Binding the surface of TrmH with a helical minibinder

This site on the group 3 RNA methyltransferase TrmH from Actinomycetota poses a problem of mixed chemistry. Its strands and loops present methionines, phenylalanines and aliphatic side chains alongside arginines and exposed backbone. A binder must displace water from such a surface while leaving the polar groups with suitable partners.

Target sequence: MPADAQLVDRVRAALADAGEISERRMFGGVAFLSSGNMVCAVVGGRLLLRLGTDGTEAALREPHTRPMDFTGRPARGAIFVEPPGCATDPALRAWVERALGFAATLPPKRAGRN

Starting minibinder, 76 residues: MTLKERFDADLAELAEAMKTSPADEGRALVHFFIAAMRRQGYTITKDDARRLLDEIERIYSPGELERFREFEAALQ

In silico complex, binder last:
Amino acid sequence: MPADAQLVDRVRAALADAGEISERRMFGGVAFLSSGNMVCAVVGGRLLLRLGTDGTEAALREPHTRPMDFTGRPARGAIFVEPPGCATDPALRAWVERALGFAATLPPKRAGRN
Amino acid sequence: MTLKERFDADLAELAEAMKTSPADEGRALVHFFIAAMRRQGYTITKDDARRLLDEIERIYSPGELERFREFEAALQ
């Protein structure tokens, strides 16, 4: 299923002030990356977020979240938010800001490449 | 195109992208790939998961492979 174009536009708007964001269109979806770190992606009508292990544990206690699993086993560090969980712009922005917050805890973006 | 054929095509696309991506970006692209396969309803088999790990191991150095440990357990 191709990425929901309205959700992509909403995510792009939520990231407008976040600095250097690149987009990659692959696998029928759209990923948003900040200097070597994916912040989030749109996959169909779902929002994929990188929150790290601790952020994932916290988020999965909230409604409309799903673990990202693979062959029946959790792939750590990322979650899905189902459409009801990002239906409003404030809800979407809150999730995007949590993913940006995780990205900010990582090594400085792209500084000292090589 | 069958879902199996789409997996094969997207894995090849992922591998090409990883060849020009630092390991941290490669890790993000693997997350994205897995999410996209799950979204399309494709159930990734153990053989498919082995193929993904093989591509990662072919492309990245042993030191870089630590960035991908989270997928090893999820791919079994």

All structures and binding effects described here are predicted by computation, and none is measured in the laboratory. The starting binder lays helix 2 across the target's strands, with helix 1 beside target M26 and F27, and helices 3 and 4 near target F70. Each round compares a variant with the baseline, the best design up to that point, and changes carry forward only where stated.

1. H31->I, F32->M and A36->I, all on helix 2, together reduce predicted binding. Binder I31 adds contact with target M38 and L48, and I36 still meets target F27. However, M32 lacks the phenylalanine's contacts with target F27, A41 and V43, and binder R38 loses its hydrogen bond to the backbone of target D69. The missing ring is a plausible cause, but this round cannot separate the changes.

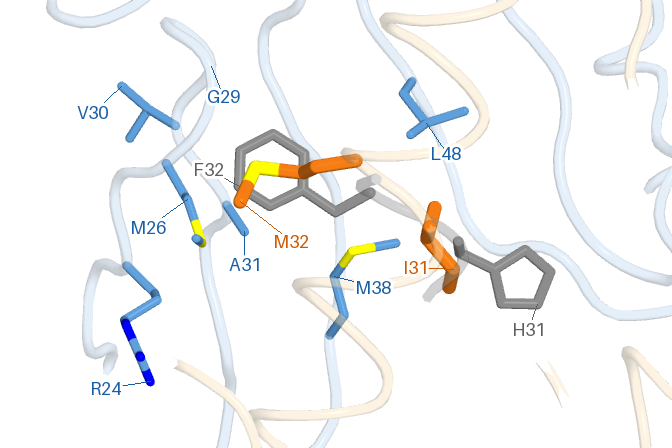
F32->M and H31->I near target M26, V30, M38 and L48, with old side chains gray, new ones orange and target residues blue. Each close-up shows one of several predicted models, with close polar atoms joined by dashes; only those that persist from model to model count as bonds in the text.

2. With E13->N on helix 1, the design is expected to be a far weaker binder. The glutamate lies against target M26 and F27, whereas the variant cannot be placed reliably on the target. Asparagine may be too short to supply the same packing, and it is also less favorable in a helix.

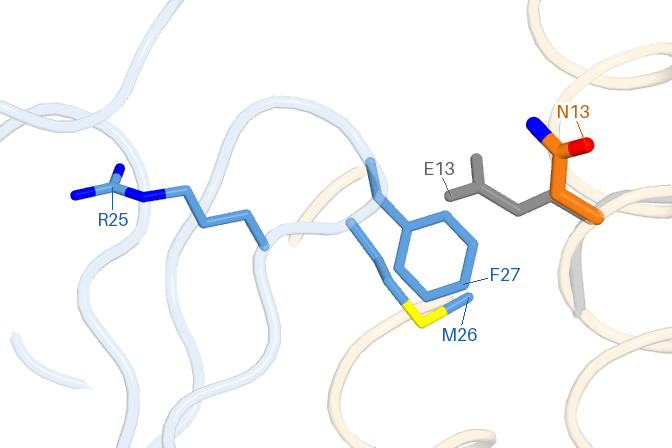
E13->N, with the variant overlaid on the earlier pose, beside target R25, M26 and F27.

3. Combining D10->V on helix 1, F32->I on helix 2 and A73->D on helix 4 makes predicted binding much weaker. In the baseline, D10 touches target F27, F32 covers a patch including target M26, A31 and V43, and A73 grazes target R73. The variant has no dependable bound arrangement, and no single change can be blamed.

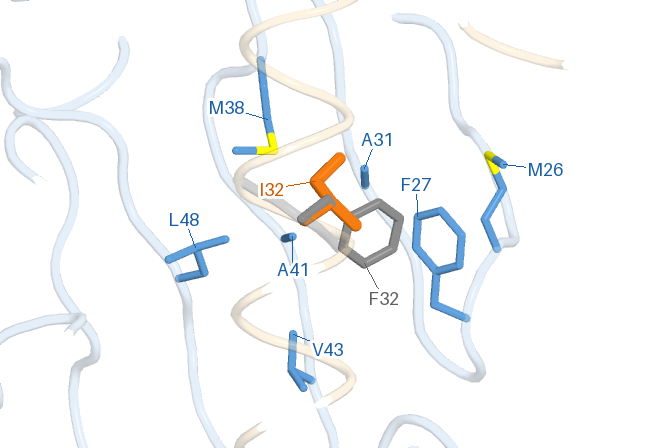
F32->I, superimposed on the earlier pose, among target M26, F27, A31, A41 and V43.

4. A28->F on helix 2 greatly improves predicted binding. The alanine touches only target M38, while the ring also reaches C40, L48, L49, R50 and A78. It probably fills a largely nonpolar hollow that a methyl group leaves open. Nearby, binder D24 gains a salt bridge to target R50 as binder E25 loses one to target R24. This variant becomes the baseline.

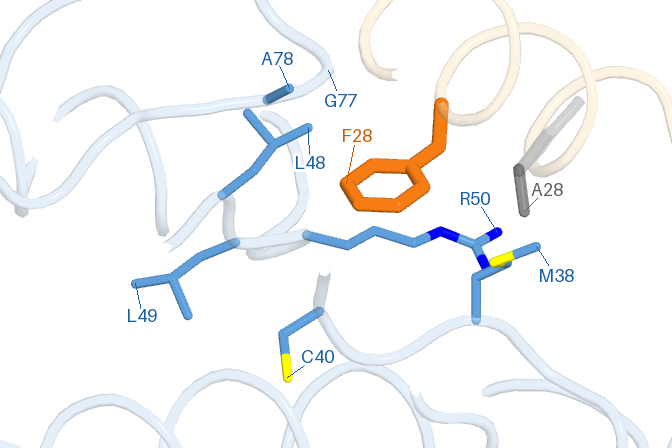
A28->F with target M38, C40, L48, L49, R50 and A78.

5. Predicted binding is sharply reduced by F32->I, I34->W and R39->M on helix 2. I32 keeps target F27 and L48 and adds M38, but gives up M26, G29, A31, A41 and V43. W34 still meets target F70, and M39 keeps target V43 while trading G44 for R46. The shrunken footprint at position 32 is a likely contributor, although it is not isolated here.

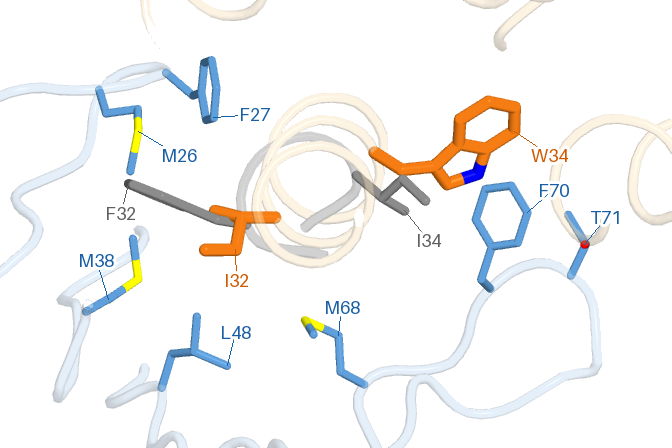
F32->I and I34->W near target F27, M38, L48 and F70.

6. After F28->Y on helix 2, predicted binding is weaker. The tyrosine hydrogen-bonds to the backbone of target R76 and retains M38, R50 and A78, but no longer reaches C40, L48 or L49. The hydroxyl's need for a polar partner may draw the ring away from the nonpolar part of the hollow.

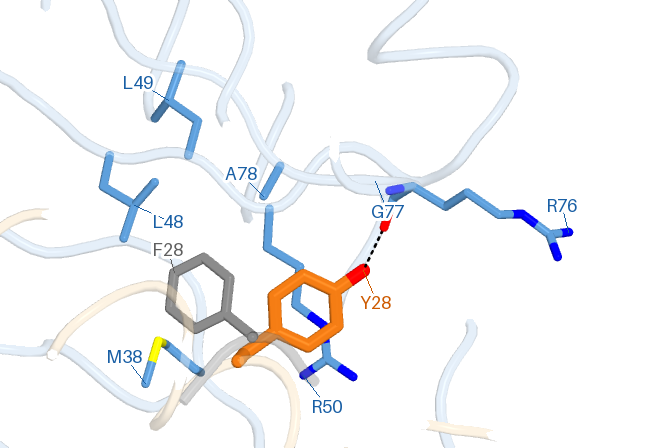
F28->Y beside target M38, L48, R50, R76 and A78.

7. F32->K on helix 2 is expected to give a much weaker binder. The phenylalanine spans target M26, F27, G29, A31, A41, V43 and L48, and with lysine no reliable complex emerges. This patch offers no counter-charge, so burying an ammonium group would presumably cost hydration with little in return.

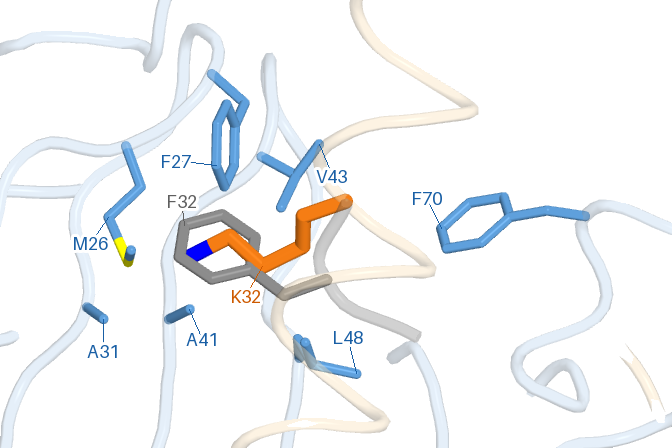
F32->K with target M26, F27, A31, A41, V43 and L48.

8. A17->D on helix 1 greatly reduces predicted binding. The alanine only brushes target R24 and M26, whereas the aspartate forms a salt bridge with R24. The binder shifts, however, parting its E13 from target M26 and its D24 from target R50. The new ion pair seems to come at the expense of the wider fit.

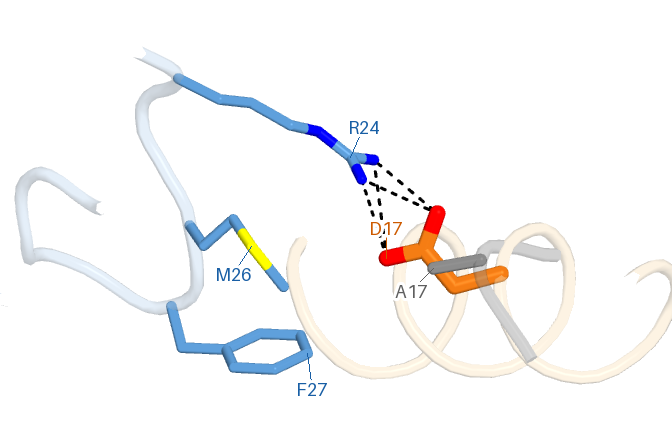
A17->D near target R24, M26 and F27.

9. With A49->I on helix 3, predicted binding is essentially unchanged. Isoleucine turns a marginal contact with target F70 into packing. Binder R27 gains a hydrogen bond to the backbone of target R76, while binder R38 loses its bond to target D69. These differences may offset one another, and the baseline keeps alanine.

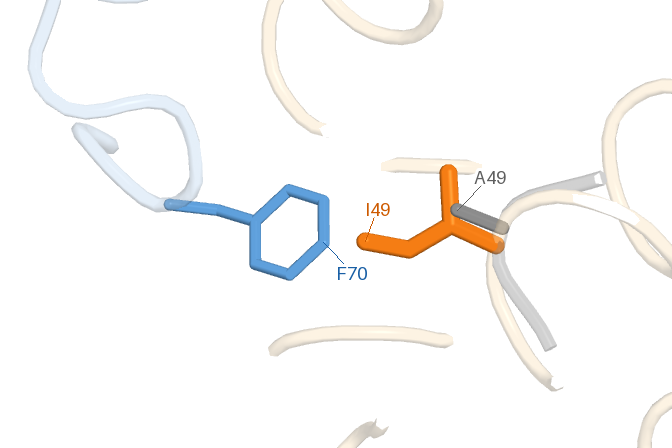
A49->I beside target F70.

10. T20->G on helix 1 leaves predicted binding far weaker. Both residues scarcely touch target K109, so direct contact does not explain the result. The binder moves and loses the salt bridge from its D24 to target R50. Glycine may loosen the end of helix 1 and so disturb the placement of helix 2.

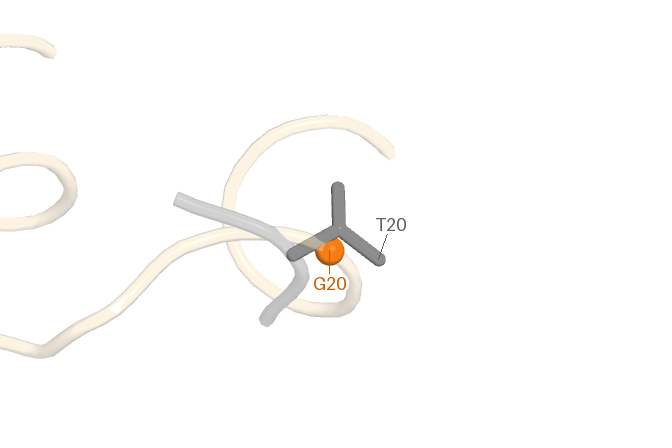
T20->G, with no target residue near enough to be drawn.

11. The variant with E13->R on helix 1 is expected to be a weaker binder. Glutamate rests against target M26 and F27, but arginine only skims F27. Since both shorter asparagine and longer arginine fare worse, the position appears to suit glutamate's particular reach, its negative charge, or both.

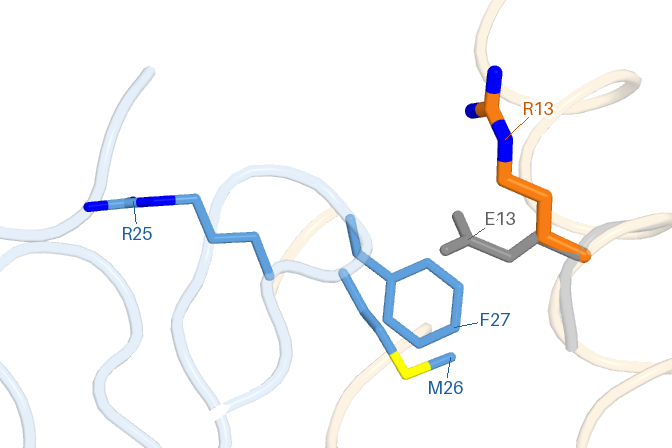
E13->R beside target R25, M26 and F27.

12. H31->I on helix 2, now made alone, improves predicted binding. Like histidine, isoleucine touches target M68, A75 and A78, but it exchanges G77 for L48. An aliphatic side chain probably matches these neighbors better than a polar imidazole. The change joins the baseline. Its appearance in round 1, with other changes and before F28 was present, shows how little a combined result says about each part.

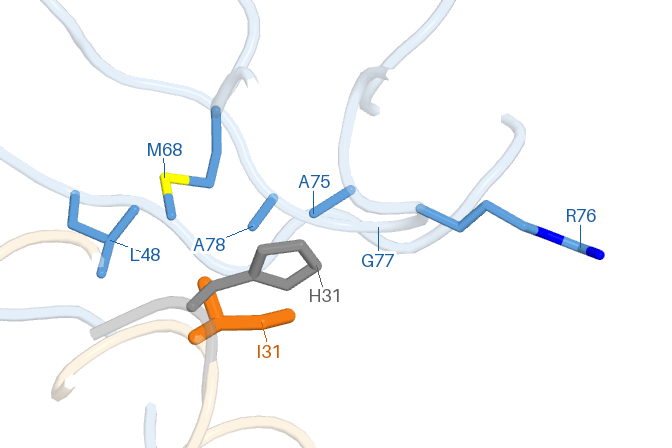
H31->I among target L48, M68, A75, G77 and A78.

13. D10->N on helix 1, R39->N on helix 2 and A74->L on helix 4 together make predicted binding stronger. N10 keeps the contact with target F27. N39 stays against target V43 and replaces packing on target M1 with a hydrogen bond to its backbone. L74 leaves target F70 and only grazes T71, while binder E70 takes up contact with F70. The new hydrogen bond may help, but credit cannot be assigned, and all three changes carry forward.

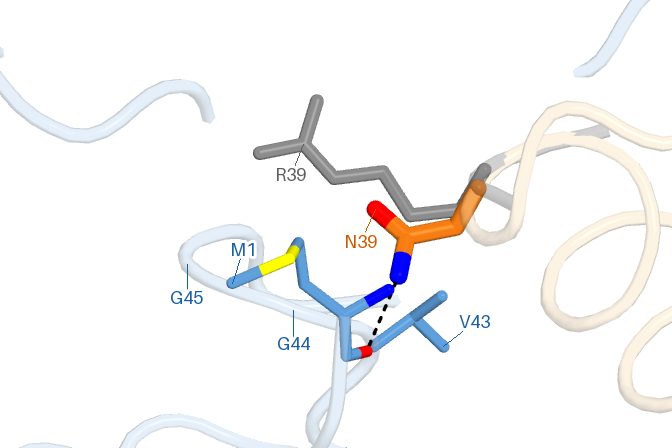
R39->N near target M1, V43, G44 and G45.

14. K19->V on helix 1 makes no appreciable difference to predicted binding. The lysine has only a glancing contact with target R113, and valine has no consistent partner. Binder E64 also loses its salt bridge to R113, suggesting that this peripheral pairing matters little. The baseline stays as it is.

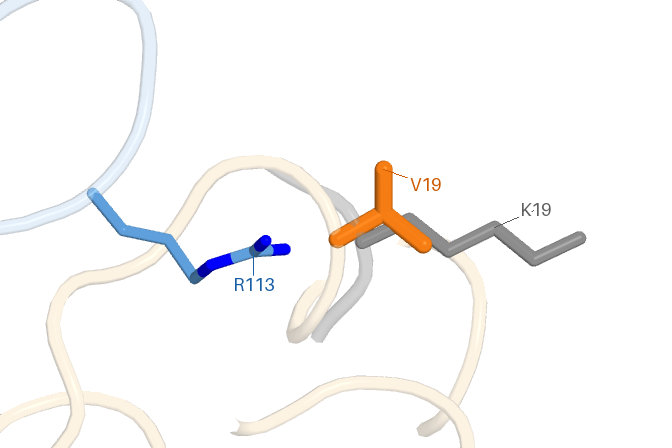
K19->V beside target R113.

15. With P22->I in the loop before helix 2, and R27->M and F33->A on that helix, predicted binding is greatly reduced. I22 loses the proline's contact with target K109. M27 still touches target R76 but lacks the hydrogen bond to its backbone. A33 hardly reaches target F27, and binder E13 and L14 lose that ring too. Poorer enclosure of F27 is one possible cause, and the loss of proline's rigidity is another.

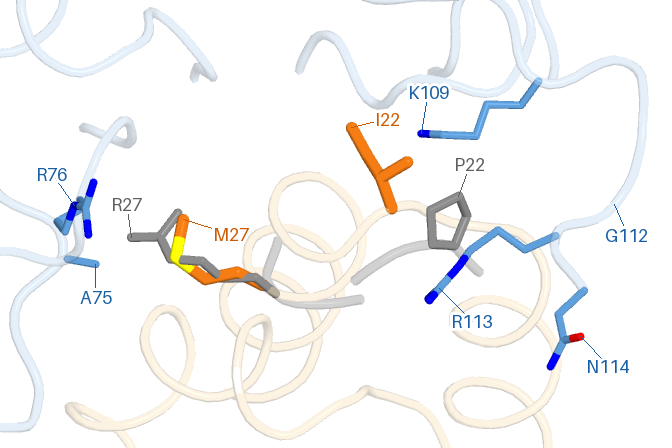
R27->M and P22->I near target A75, R76, K109 and R113.

16. Y60->G, in the loop after helix 3, weakens predicted binding. The tyrosine's packing against target R113 disappears, along with the hydrogen bond from binder I59 and the salt bridge from binder E64 to that arginine. Lost contacts need not be the cause, since glycine may also make the turn into helix 4 too flexible.

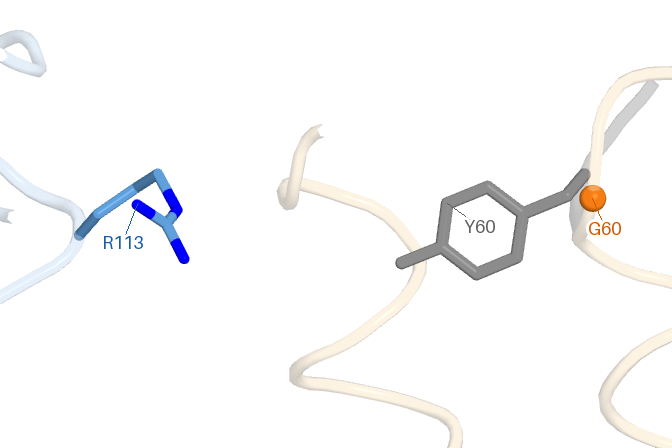
Y60->G beside target R113.

17. F71->L on helix 4 leaves predicted binding about the same. Either side chain lies against target F70, and in the variant binder V30 and I31 also reach it. Nonpolar contact seems sufficient here without an aromatic ring. The baseline retains F71.

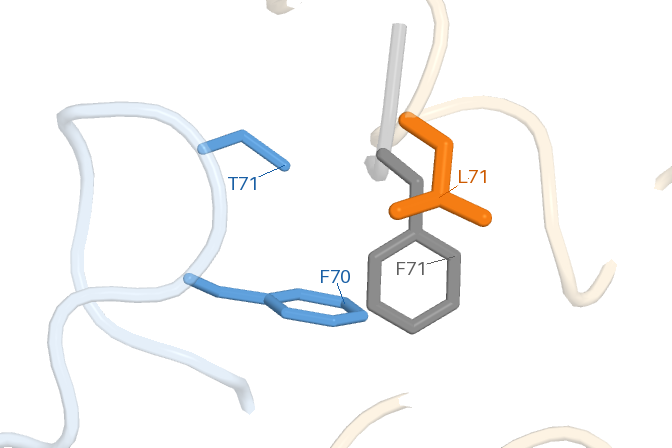
F71->L next to target F70.

18. After R27->H on helix 2, predicted binding is effectively unchanged. Arginine lies along target R76 and hydrogen-bonds to its backbone, while histidine makes only faint contact. Relief from holding two positive charges together may balance the lost bond. The change is not kept.

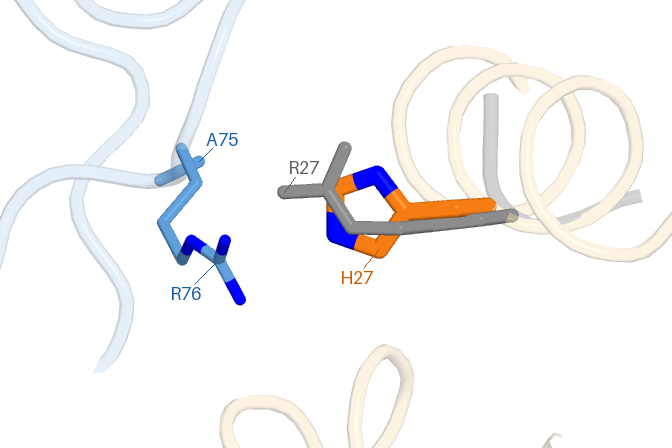
R27->H near target A75 and R76.

19. With Y60->E in the loop after helix 3, predicted binding holds about level, and the baseline stands. Like glycine, glutamate loses contact with target R113, as do binder I59 and E64. Those contacts therefore appear dispensable, which makes backbone flexibility the likelier explanation for round 16.

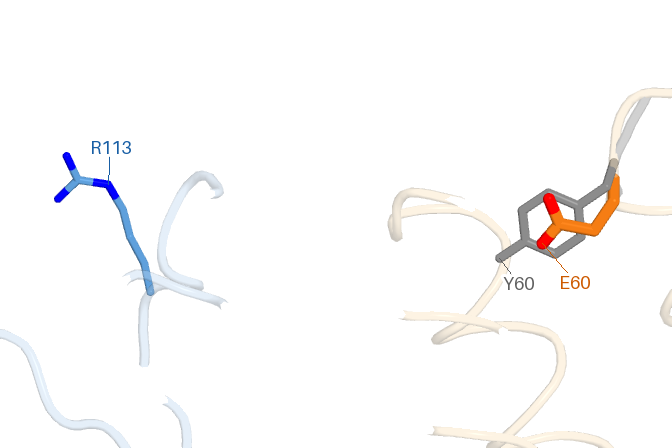
Y60->E beside target R113.

The highest-ranked variant is the baseline from round 13, which carries D10->N, A28->F, H31->I, R39->N and A74->L. It is expected to be a far stronger binder than the starting design, and its interface is modelled with confidence.

Final sequence: MTLKERFDANLAELAEAMKTSPADEGRFLVIFFIAAMRNQGYTITKDDARRLLDEIERIYSPGELERFREFEALLQ

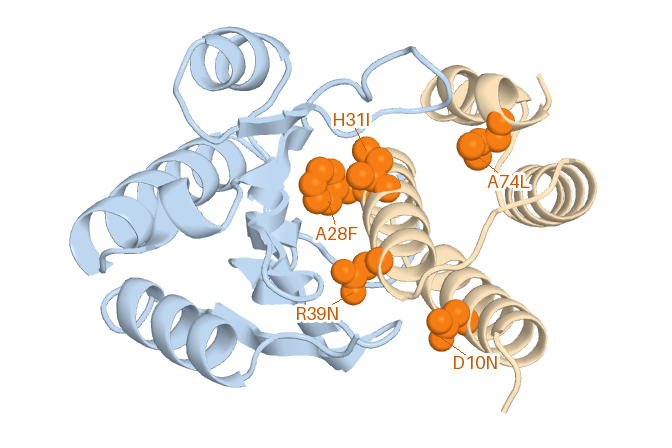
The whole final complex, with the target pale blue, the binder pale orange and side chains that differ from the start as orange spheres.

The predictions favor a nonpolar face on helix 2, set against the target's strands. Binder position 28 does best with phenylalanine, which reaches target M38, L48, R50 and A78. Position 31 prefers isoleucine to histidine beside target L48 and A78. At position 32, phenylalanine covers the patch around target M26, A31, A41 and V43. Every variant that replaces it fares worse, although only lysine is tested alone.

Around this core, the favored design encloses target F27 with binder N10, E13, L14, F33 and A36, and glutamate is the best residue tried at position 13. Polar groups line the rim, where binder E25 pairs with target R50 and binder N39 bonds to the backbone of target M1, though their separate contributions are unknown. Binder positions 19, 27, 49, 60 and 71 each tolerate at least one substitution.

The predictions argue against a charge at binder position 32, a tyrosine hydroxyl at 28, aspartate at 17, and glycine at 20 or 60. On this surface, they favor preserving the nonpolar fit over adding a hydrogen bond or salt bridge that disturbs it.